# Minibinder design review: small ribosomal subunit protein uS8

The target is small ribosomal subunit protein uS8 from Verminephrobacter eiseniae.

Target sequence: MSMSDPIADLLTRIRNAQMVAKPTVMVPSSKVKVAIAQVLKDEGYIDGFQVKTEAGKSELEIALKYYAGRPVIERIERVSRPGLRVYKGRDAIPQVMNGLGVAIVTTPKGVMTDRKARATGVGGEVLCYVA

Starting binder: DKELREELIRLDRELAENESFLEESIKRAGELIKEYKKVHPDSSLSYSIEQFLDGVKYYQKNKDKMSPEEKAKSIRAIHIKIDHYAKELQ

In silico complex, binder last:
Amino acid sequence: MSMSDPIADLLTRIRNAQMVAKPTVMVPSSKVKVAIAQVLKDEGYIDGFQVKTEAGKSELEIALKYYAGRPVIERIERVSRPGLRVYKGRDAIPQVMNGLGVAIVTTPKGVMTDRKARATGVGGEVLCYVA
Amino acid sequence: DKELREELIRLDRELAENESFLEESIKRAGELIKEYKKVHPDSSLSYSIEQFLDGVKYYQKNKDKMSPEEKAKSIRAIHIKIDHYAKELQ
């Protein structure tokens, strides 16, 4: 089930690692996962990430972020799924937590936040909500 | 960069202490981010800070209608975001 949705798998591994206060989480790397990690880093939800390649296999390592002893990411939810895709036009992309959170959207111009997508004039497929 | 960073830090302090100047701090931060965008036209950080300020405005306008849990969650999110942006603007 999670193999049919690698993005959902990534989000679940992040949630599980944070529940037990792990400093990092490892997942198989992909371009879309790296793009999501870049948005998470830019928005301050993770400390960073790196791609490690060994024996022709690439792993994405994410450095998890905590504030006052609790995970910075309080909510990370898969939105668009293989069985029920969610596309939103520029003006229909929802705000998360009234702007204090983000929606991560894949667009023709890249993977970005809801604010950047609106400012760029593009819509796309809503991958996840983060707060 | 330096002025925007300092204003965000001031906003965080206003939130924690008495909030009497929070609305003015939000407005000044909005003006400073417009200046920042002129110097850094391709910066994703500017969009991130603008989105954050929308959330702070919402909190300021609606805090009296919020449950204690909602307020605490909003305040924590604001502190975390300011900490992040202050480091990015260093």
């Amino acid at each position: 089930m999670s193999m049919s949705d690698p993005i959902a798998d990534l989000l679940t591994r992040i949630r599980n690692a944070q529940m037990v206060a792990k400093p990092t989480v490892m997942v198989p790397s992909s371009k879309v996962k790296v793009a999501i990690a870049q948005v998470l880093k830019d928005e301050g939800y993770i400390d960073g990430f790196q791609v490690k390649t060994e024996a022709g296999k690439s792993e994405l390592e994410i450095a998890l972020k905590y504030y006052a002893g609790r995970p910075v990411i309080e909510r990370i939810e898969r939105v668009s799924r293989p069985g029920l895709r969610v596309y939103k036009g520029r003006d229909a992309i929802p705000q998360v937590m009234n702007g204090l959170g983000v929606a991560i959207v894949t667009t023709p111009k890249g993977v970005m936040t809801d604010r950047k997508a609106r400012a760029t004039g593009v819509g796309g497929e809503v991958l996840c909500y983060v707060a | 960069d330096k002025e925007l960073r300092e204003e965000l830090i001031r906003l965080d302090r206003e939130l924690a202490e008495n909030e009497s100047f929070l609305e003015e701090s939000i407005k000044r931060a909005g003006e400073l981010i417009k200046e920042y965008k002129k110097v850094h036209p391709d910066s994703s950080l500017s969009y991130s800070i603008e989105q954050f300020l929308d959330g702070v405005k919402y909190y300021q306008k609606n805090k009296d209608k919020m449950s204690p849990e909602e307020k605490a969650k909003s305040i924590r999110a604001i502190h975390i975001k300011i900490d992040h942006y202050a480091k990015e603007l260093q």

The structures here are computed models, so every effect on binding is a prediction, not a measurement.

## The Asp42 to Gly44 turn and the Arg115 patch

The first design mutates binder glutamine 51 to glycine and histidine 84 to phenylalanine. Gln51, on helix 3, hydrogen-bonds to target Asp114 and the backbone of Gly101 and Arg115. His84, on helix 4, lies against target Asp42, Glu43 and Gly44, bonding to that turn's backbone.

Predicted affinity increases, and this design becomes the parent. Phe84 covers the same turn without hydrogen bonds, while Gly51 only grazes the target. Binder Asp54 gains a bond to target Gln95, and binder Lys81 loses target Tyr45. A nonpolar ring may suit the turn, or glycine may let helix 3 settle better, but the two effects cannot be separated.

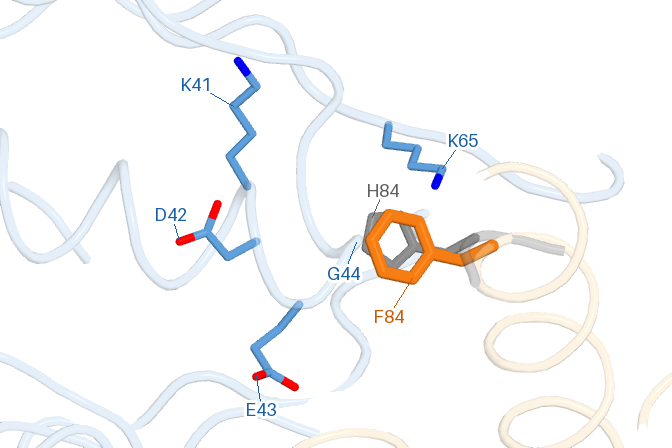
Histidine 84 to phenylalanine beside target Asp42, Glu43 and Gly44, with the old side chain gray, the new one orange and target residues blue. In every panel, a dashed line is a polar contact in that particular model; the text goes by what most predictions agree on, which may be fewer bonds.

## The edge at Tyr67 and Arg70

The next design changes aspartate 1 to methionine, arginine 5 to asparagine, histidine 79 to phenylalanine and alanine 86 to lysine. Of these binder residues, only His79 reaches the target, brushing Tyr67. The design scores level with the parent, which stays. Phe79 packs against target Tyr67 and binder Glu7 pairs with target Arg70, apparently for little net benefit.

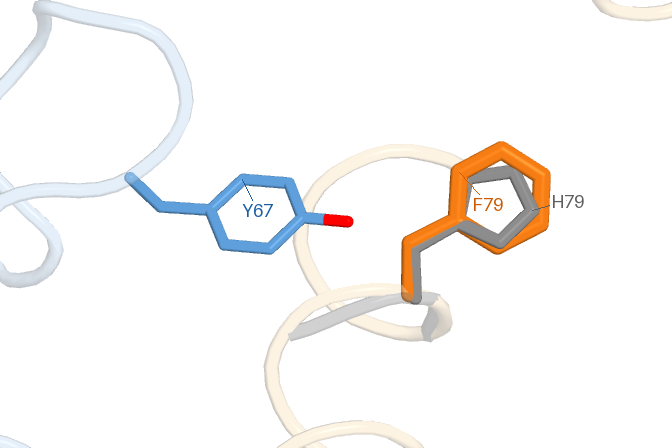
Histidine 79 to phenylalanine beside target Tyr67.

Glutamate 50 to phenylalanine comes with arginine 76 to tyrosine. Binder Glu50 rests on target Arg115, while binder Arg76 bonds to the backbone of target Tyr67, Arg70 and Pro71, close to Arg70's positive charge. Predicted affinity is essentially unchanged, and neither mutation is kept. Phe50 still meets target Arg115, and Tyr76 lies against target Arg70 and Glu74. Relief of charge repulsion may offset the lost hydrogen bonds.

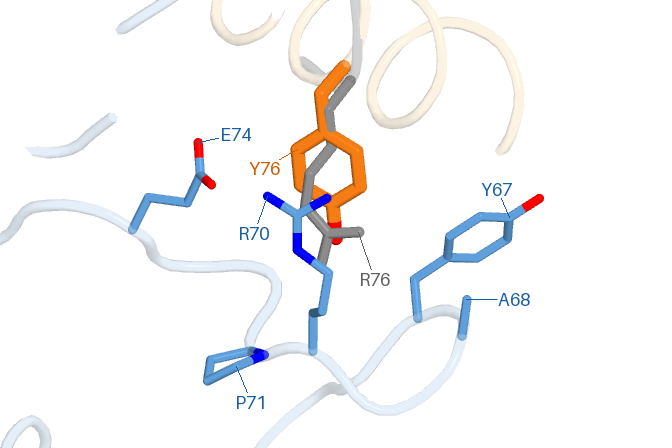
Arginine 76 to tyrosine near target Tyr67, Arg70 and Glu74.

Another design pairs histidine 40 to tyrosine, in a binder loop off the interface, with histidine 79 to phenylalanine, at the light contact with target Tyr67. It scores about the same as the parent and is set aside. Phe79 again packs against that tyrosine, suggesting that fuller contact here is worth little.

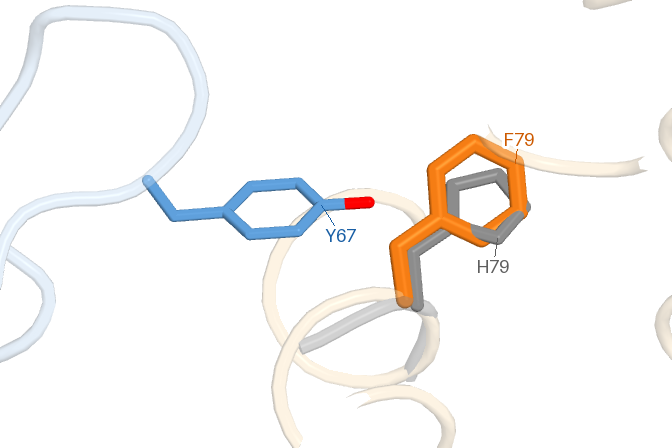
Histidine 79 to phenylalanine, with target Tyr67.

On helix 4, arginine 76 to isoleucine joins aspartate 83 to tryptophan. Both old residues touch target Tyr67, and Arg76 also meets target Arg70. Predicted affinity probably decreases, so the parent stands. Trp83 reaches target Lys65 and Tyr67, but Ile76 makes no backbone bonds. Binder Ile80 loses target Tyr67, and binder Ser48 and Lys81 lose hydrogen bonds to target Glu43. The bulky indole may be displacing its neighbors.

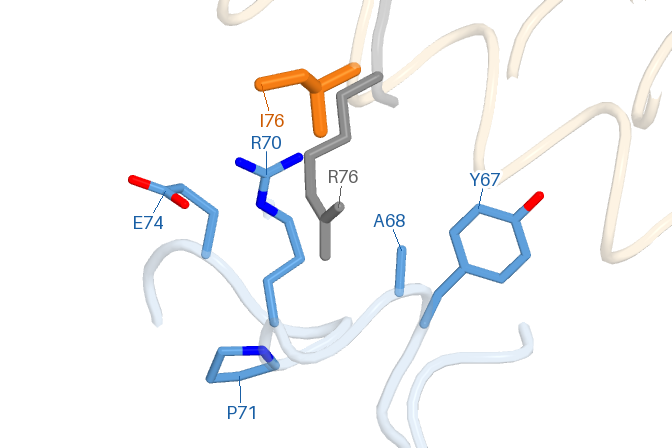
Arginine 76 to isoleucine near target Tyr67, Arg70 and Pro71.

## Leu100 and the helix bearing Arg115

The next mutations are tyrosine 47 to glutamate, isoleucine 78 to glutamate, isoleucine 80 to valine and aspartate 83 to tyrosine. In the parent, Tyr47 lies across target Arg115, Lys116 and Ala119. Ile78 touches target Leu100, Ile80 meets target Tyr67 and Val72, and Asp83 also meets that tyrosine.

This design scores far below the parent and is dropped. It has no reliable modeled pose, so its contacts cannot be read. Placing a charge against the target's nonpolar Leu100 is one plausible cause.

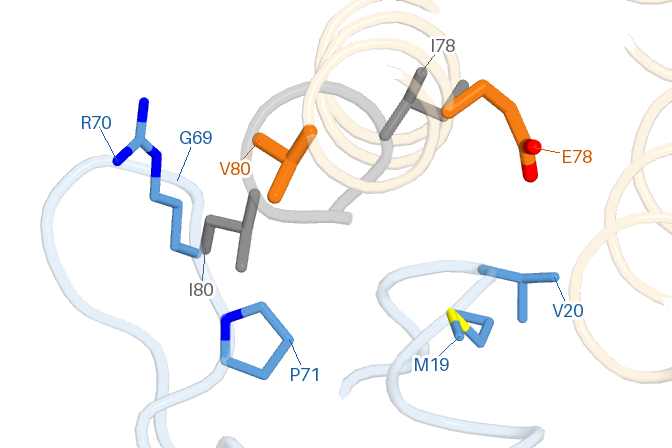
Isoleucine 80 to valine and isoleucine 78 to glutamate, with the parent overlaid on the new pose near target Met19, Val20 and Arg70.

Serine 44 to asparagine, tyrosine 47 to glutamate, isoleucine 80 to histidine and lysine 81 to leucine come together. Binder Ser44 skims target Asp42, Glu43 and Lys116, and binder Lys81 forms a salt bridge with target Glu43. Tyr47 and Ile80 sit on the target's Arg115 and Tyr67 patches, respectively.

Predicted affinity holds about steady, and the parent is retained. Asn44 bonds to target Lys116, Glu47 forms a salt bridge with target Arg115, His80 adds target Tyr45, and Leu81 meets target Leu100. These contacts may compensate for those lost. Glu47 is tolerated in this setting, which points suspicion at the previous design's other mutations.

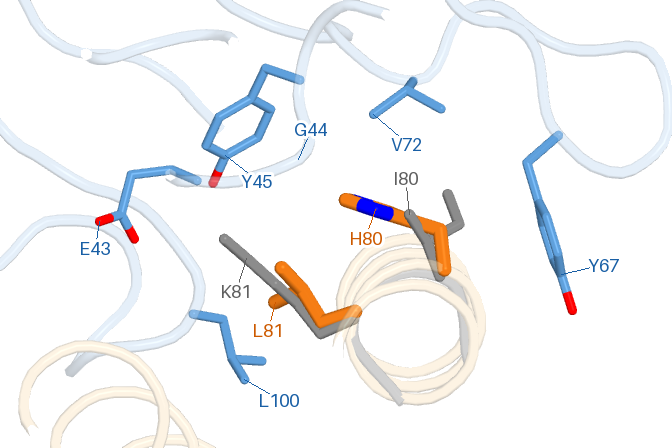
Isoleucine 80 to histidine and lysine 81 to leucine among target Glu43, Tyr45, Tyr67, Val72 and Leu100.

A further design takes serine 44 to tyrosine, tyrosine 47 to histidine and lysine 73 to tryptophan. Tyr47 spans the target's Arg115 patch, whereas Ser44 only brushes the area of target Asp42, and Lys73 grazes target Glu74 and Met97. It probably scores below the parent and is not kept. Trp73 packs against both of those neighbors, but Tyr44 hardly engages and His47 misses target Ala119. The smaller ring may give up coverage without the salt bridge that glutamate supplies.

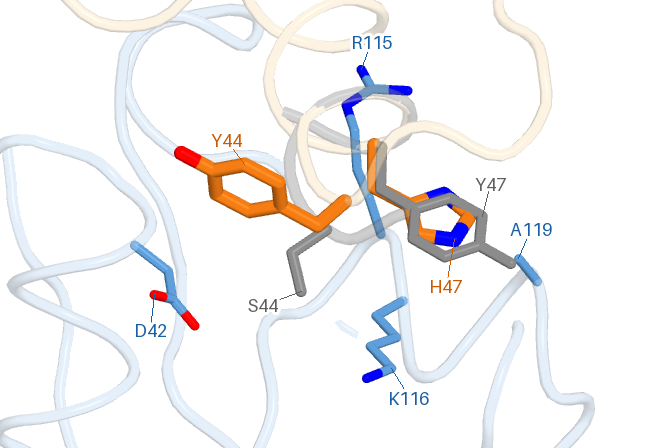
Tyrosine 47 to histidine and serine 44 to tyrosine near target Asp42, Arg115, Lys116 and Ala119.

Serine 20 to alanine accompanies tyrosine 47 to aspartate and serine 74 to tyrosine. Binder Ser20 is off the interface, Tyr47 covers the target's Arg115 patch, and Ser74 lightly touches target Met97 and Leu100. A decrease in predicted affinity is likely, and the parent remains. Tyr74 packs against both residues and bonds to target Asn98, but Asp47 loses target Ala119 and binder Phe84 loses target Asp42. Aspartate may be too short to replace the ring's packing with a salt bridge.

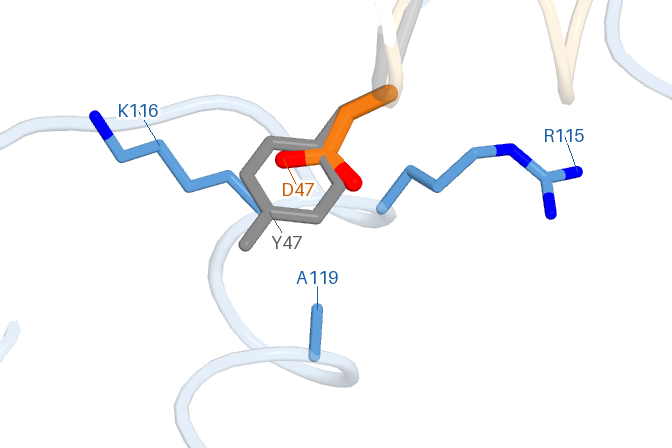
Tyrosine 47 to aspartate beside target Arg115, Lys116 and Ala119.

## Around the binding face

Valine 39 to alanine, on helix 2, is combined with lysine 71 to arginine and glutamate 88 to glutamine, on helix 4. None of these binder residues has a lasting target contact. The design scores above the parent and replaces it. The new residues make no lasting contact either, so the interface does not explain the gain.

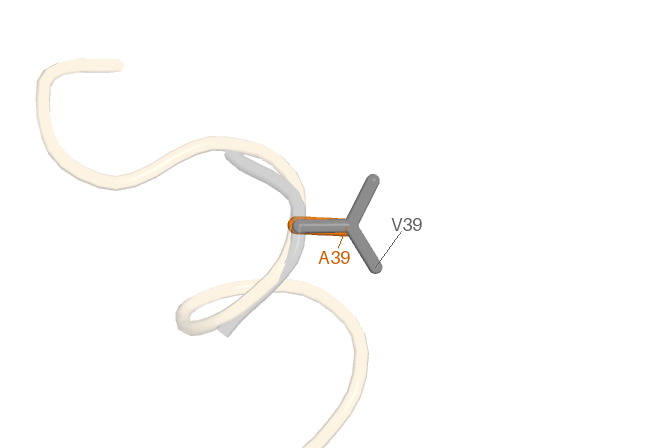
Valine 39 to alanine, with no target residue near enough to draw.

Next come glutamate 7 to isoleucine, glutamate 19 to aspartate, isoleucine 75 to glutamine and alanine 86 to lysine, all at binder positions without persistent target contacts. Predicted affinity increases, and all four carry forward in the new parent. They remain off the interface, while binder Arg76 loses its backbone bonds to target Tyr67, Arg70 and Pro71. The contacts leave the gain unexplained, but suggest those bonds are dispensable.

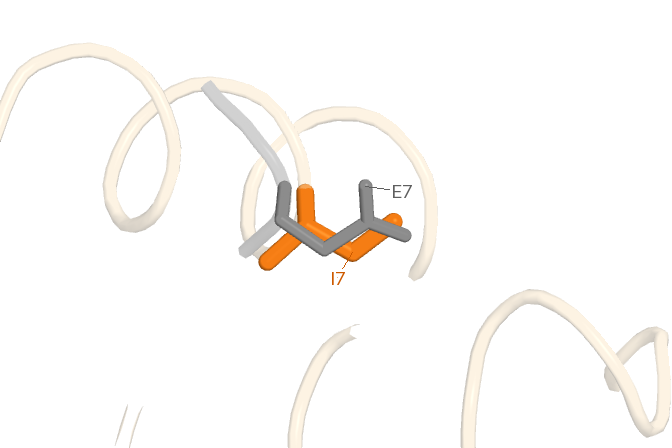
Glutamate 7 to isoleucine, with no target residue in drawing range.

## The Met97 to Leu100 loop and the Glu43 turn

The following design mutates serine 48 to tyrosine, glycine 55 to glutamine and serine 74 to phenylalanine. Binder Ser48 bonds to target Glu43, Gly55 shares a backbone-to-backbone hydrogen bond with target Asn98, and Ser74 grazes target Met97 and Leu100.

Predicted affinity decreases sharply, and the design is discarded. Gln55 bonds to target Gly99 in place of Asn98, Tyr48 trades its hydrogen bond for packing, and Phe74 meets target Leu100. Binder Tyr47 loses its packing against target Arg115 and Ala119. Larger side chains at 48 and 55 may push helix 3 out of position.

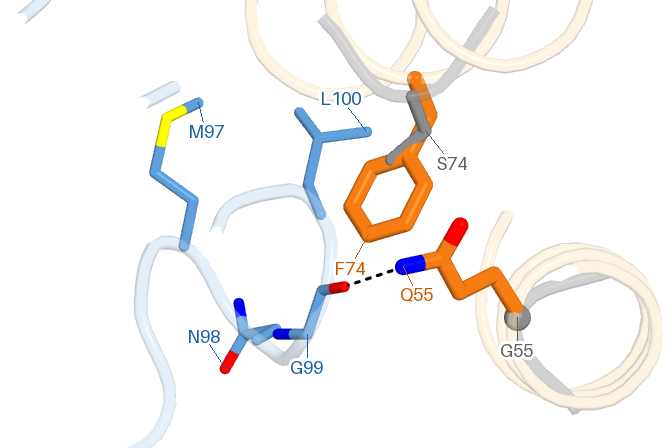
Glycine 55 to glutamine and serine 74 to phenylalanine, with the parent overlaid on the new pose near target Met97 to Leu100.

Tyrosine 47 to glutamine and phenylalanine 84 to tyrosine alter the binder rings on the target's Arg115 patch and Glu43 turn. The result scores below the parent, which is kept. Gln47 retains target Lys116 and Ala119 but exchanges packing against Arg115 for a backbone hydrogen bond. Tyr84 adds bonds to the backbone of target Lys41 and Asp42. Lost ring packing at 47, or the cost of stripping water from the new hydroxyl, may outweigh these bonds.

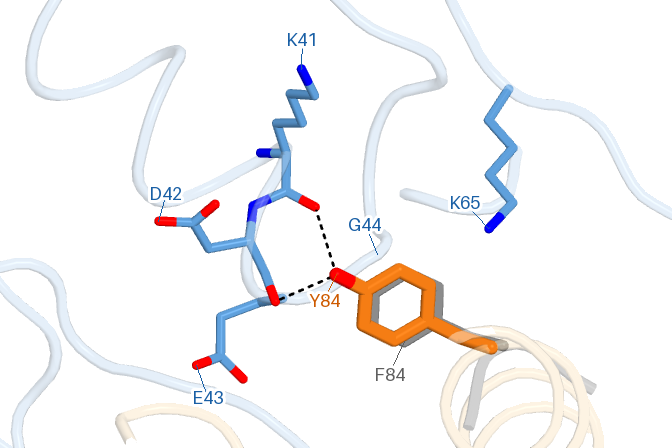
Phenylalanine 84 to tyrosine beside target Lys41, Asp42, Glu43 and Gly44.

Another design combines tyrosine 47 to glutamate, isoleucine 78 to tyrosine, lysine 81 to valine and phenylalanine 84 to lysine. The old residues touch the target's Arg115 patch, Leu100, Glu43 and the surrounding turn, respectively. It scores far below the parent and goes no further. The model finds no dependable pose, so the cause is uncertain. Crowding at target Leu100, with the loss of both the salt bridge and the ring at the turn, could be responsible.

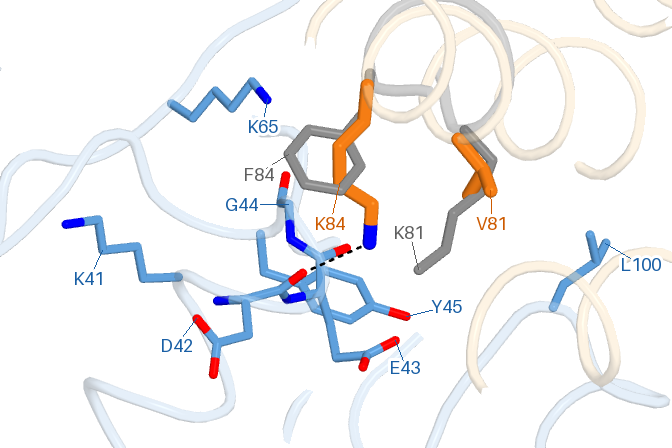
Phenylalanine 84 to lysine and lysine 81 to valine near target Asp42, Glu43, Gly44 and Leu100.

Glycine 55 to threonine is tried with serine 74 to isoleucine and arginine 76 to glutamate. Binder Gly55 holds the backbone of target Asn98, and Ser74 skims the same loop. Arg76 now lies against target Arg70 and pairs with target Glu74.

There is a large decrease in predicted affinity, leaving the parent in place. Glu76 forms a salt bridge with target Arg70, but Thr55 bonds to target Gly99 and Leu100 instead of Asn98, and binder Phe52 and Ile78 both lose target Leu100. As with glutamine, a side chain at 55 seems to disturb the close fit against this loop.

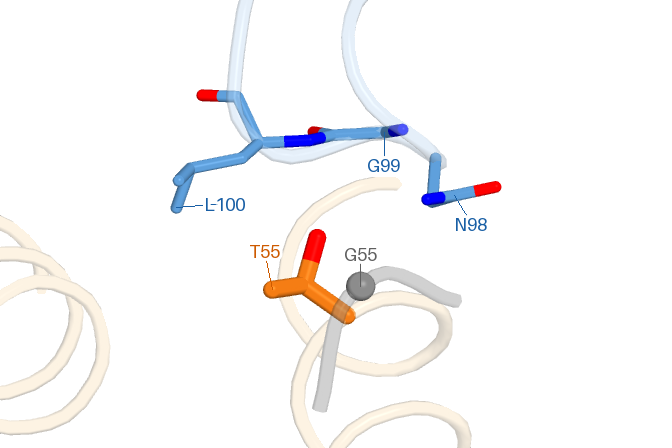
Glycine 55 to threonine beside target Asn98, Gly99 and Leu100.

Tyrosine 58 to histidine is paired with serine 74 to leucine. Binder Tyr58 rests on target Asn98, and Ser74 brushes target Met97 and Leu100. The design scores on a par with the parent and is not adopted. His58 adds a hydrogen bond to target Asn98 and Leu74 packs against target Met97, perhaps balancing binder Ala77's loss of target Leu100. Tolerance of leucine at 74 makes position 55 a likelier source of the large losses when both change.

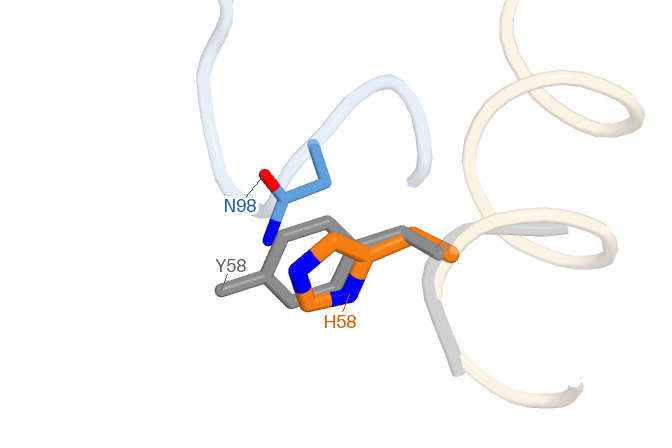
Tyrosine 58 to histidine beside target Asn98.

## The whole interface

The best design is the last parent, which scores far above the starting binder. It carries Ile7, Asp19, Ala39, Gly51, Arg71, Gln75, Phe84, Lys86 and Gln88.

Final binder: DKELREILIRLDRELAENDSFLEESIKRAGELIKEYKKAHPDSSLSYSIEGFLDGVKYYQKNKDKMSPEERAKSQRAIHIKIDFYKKQLQ

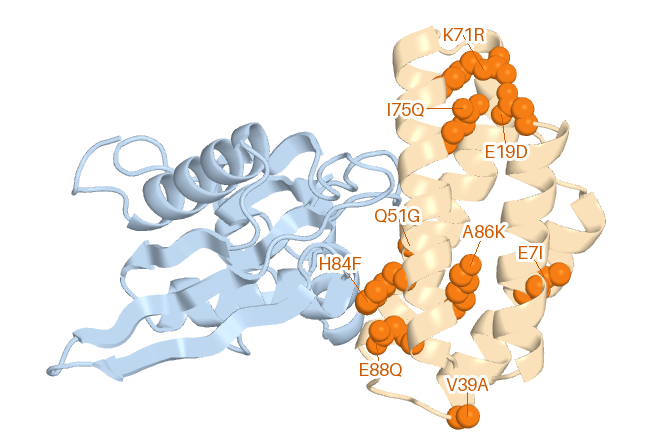
The final complex, with the target pale blue, the binder pale orange and side chains that differ from the start as orange spheres.

The predictions favor a close, largely nonpolar fit of helices 3 and 4 against the target's Met97 to Leu100 loop. Glycine at binder position 55 allows the backbone bond to target Asn98, with a ring at 58 alongside. Binder Phe52, Ala77 and Ile78 surround target Leu100. Every design with a large predicted loss alters Gly55 or Ile78, although always with other mutations.

At the target's Glu43 turn, the favored binder residues are phenylalanine at 84, a small hydrogen-bonding serine at 48 and lysine at 81, though one combination tolerates leucine there. At target Arg115, the favored arrangement has binder Tyr47 for packing, acidic residues at 50 and 54, and glycine at 51. Only glutamate replaces Tyr47 without an apparent loss, and only in one design. Binder Ile80 supplies nonpolar cover for target Tyr67 and Val72.

The predictions argue against a side chain at 55, charge or extra bulk at 78, and probably polar replacements at 84. Designs that add packing at 73, 74, 79 or 83 bring no predicted gain, whereas some changes outside the binding face do, for reasons the contacts do not reveal.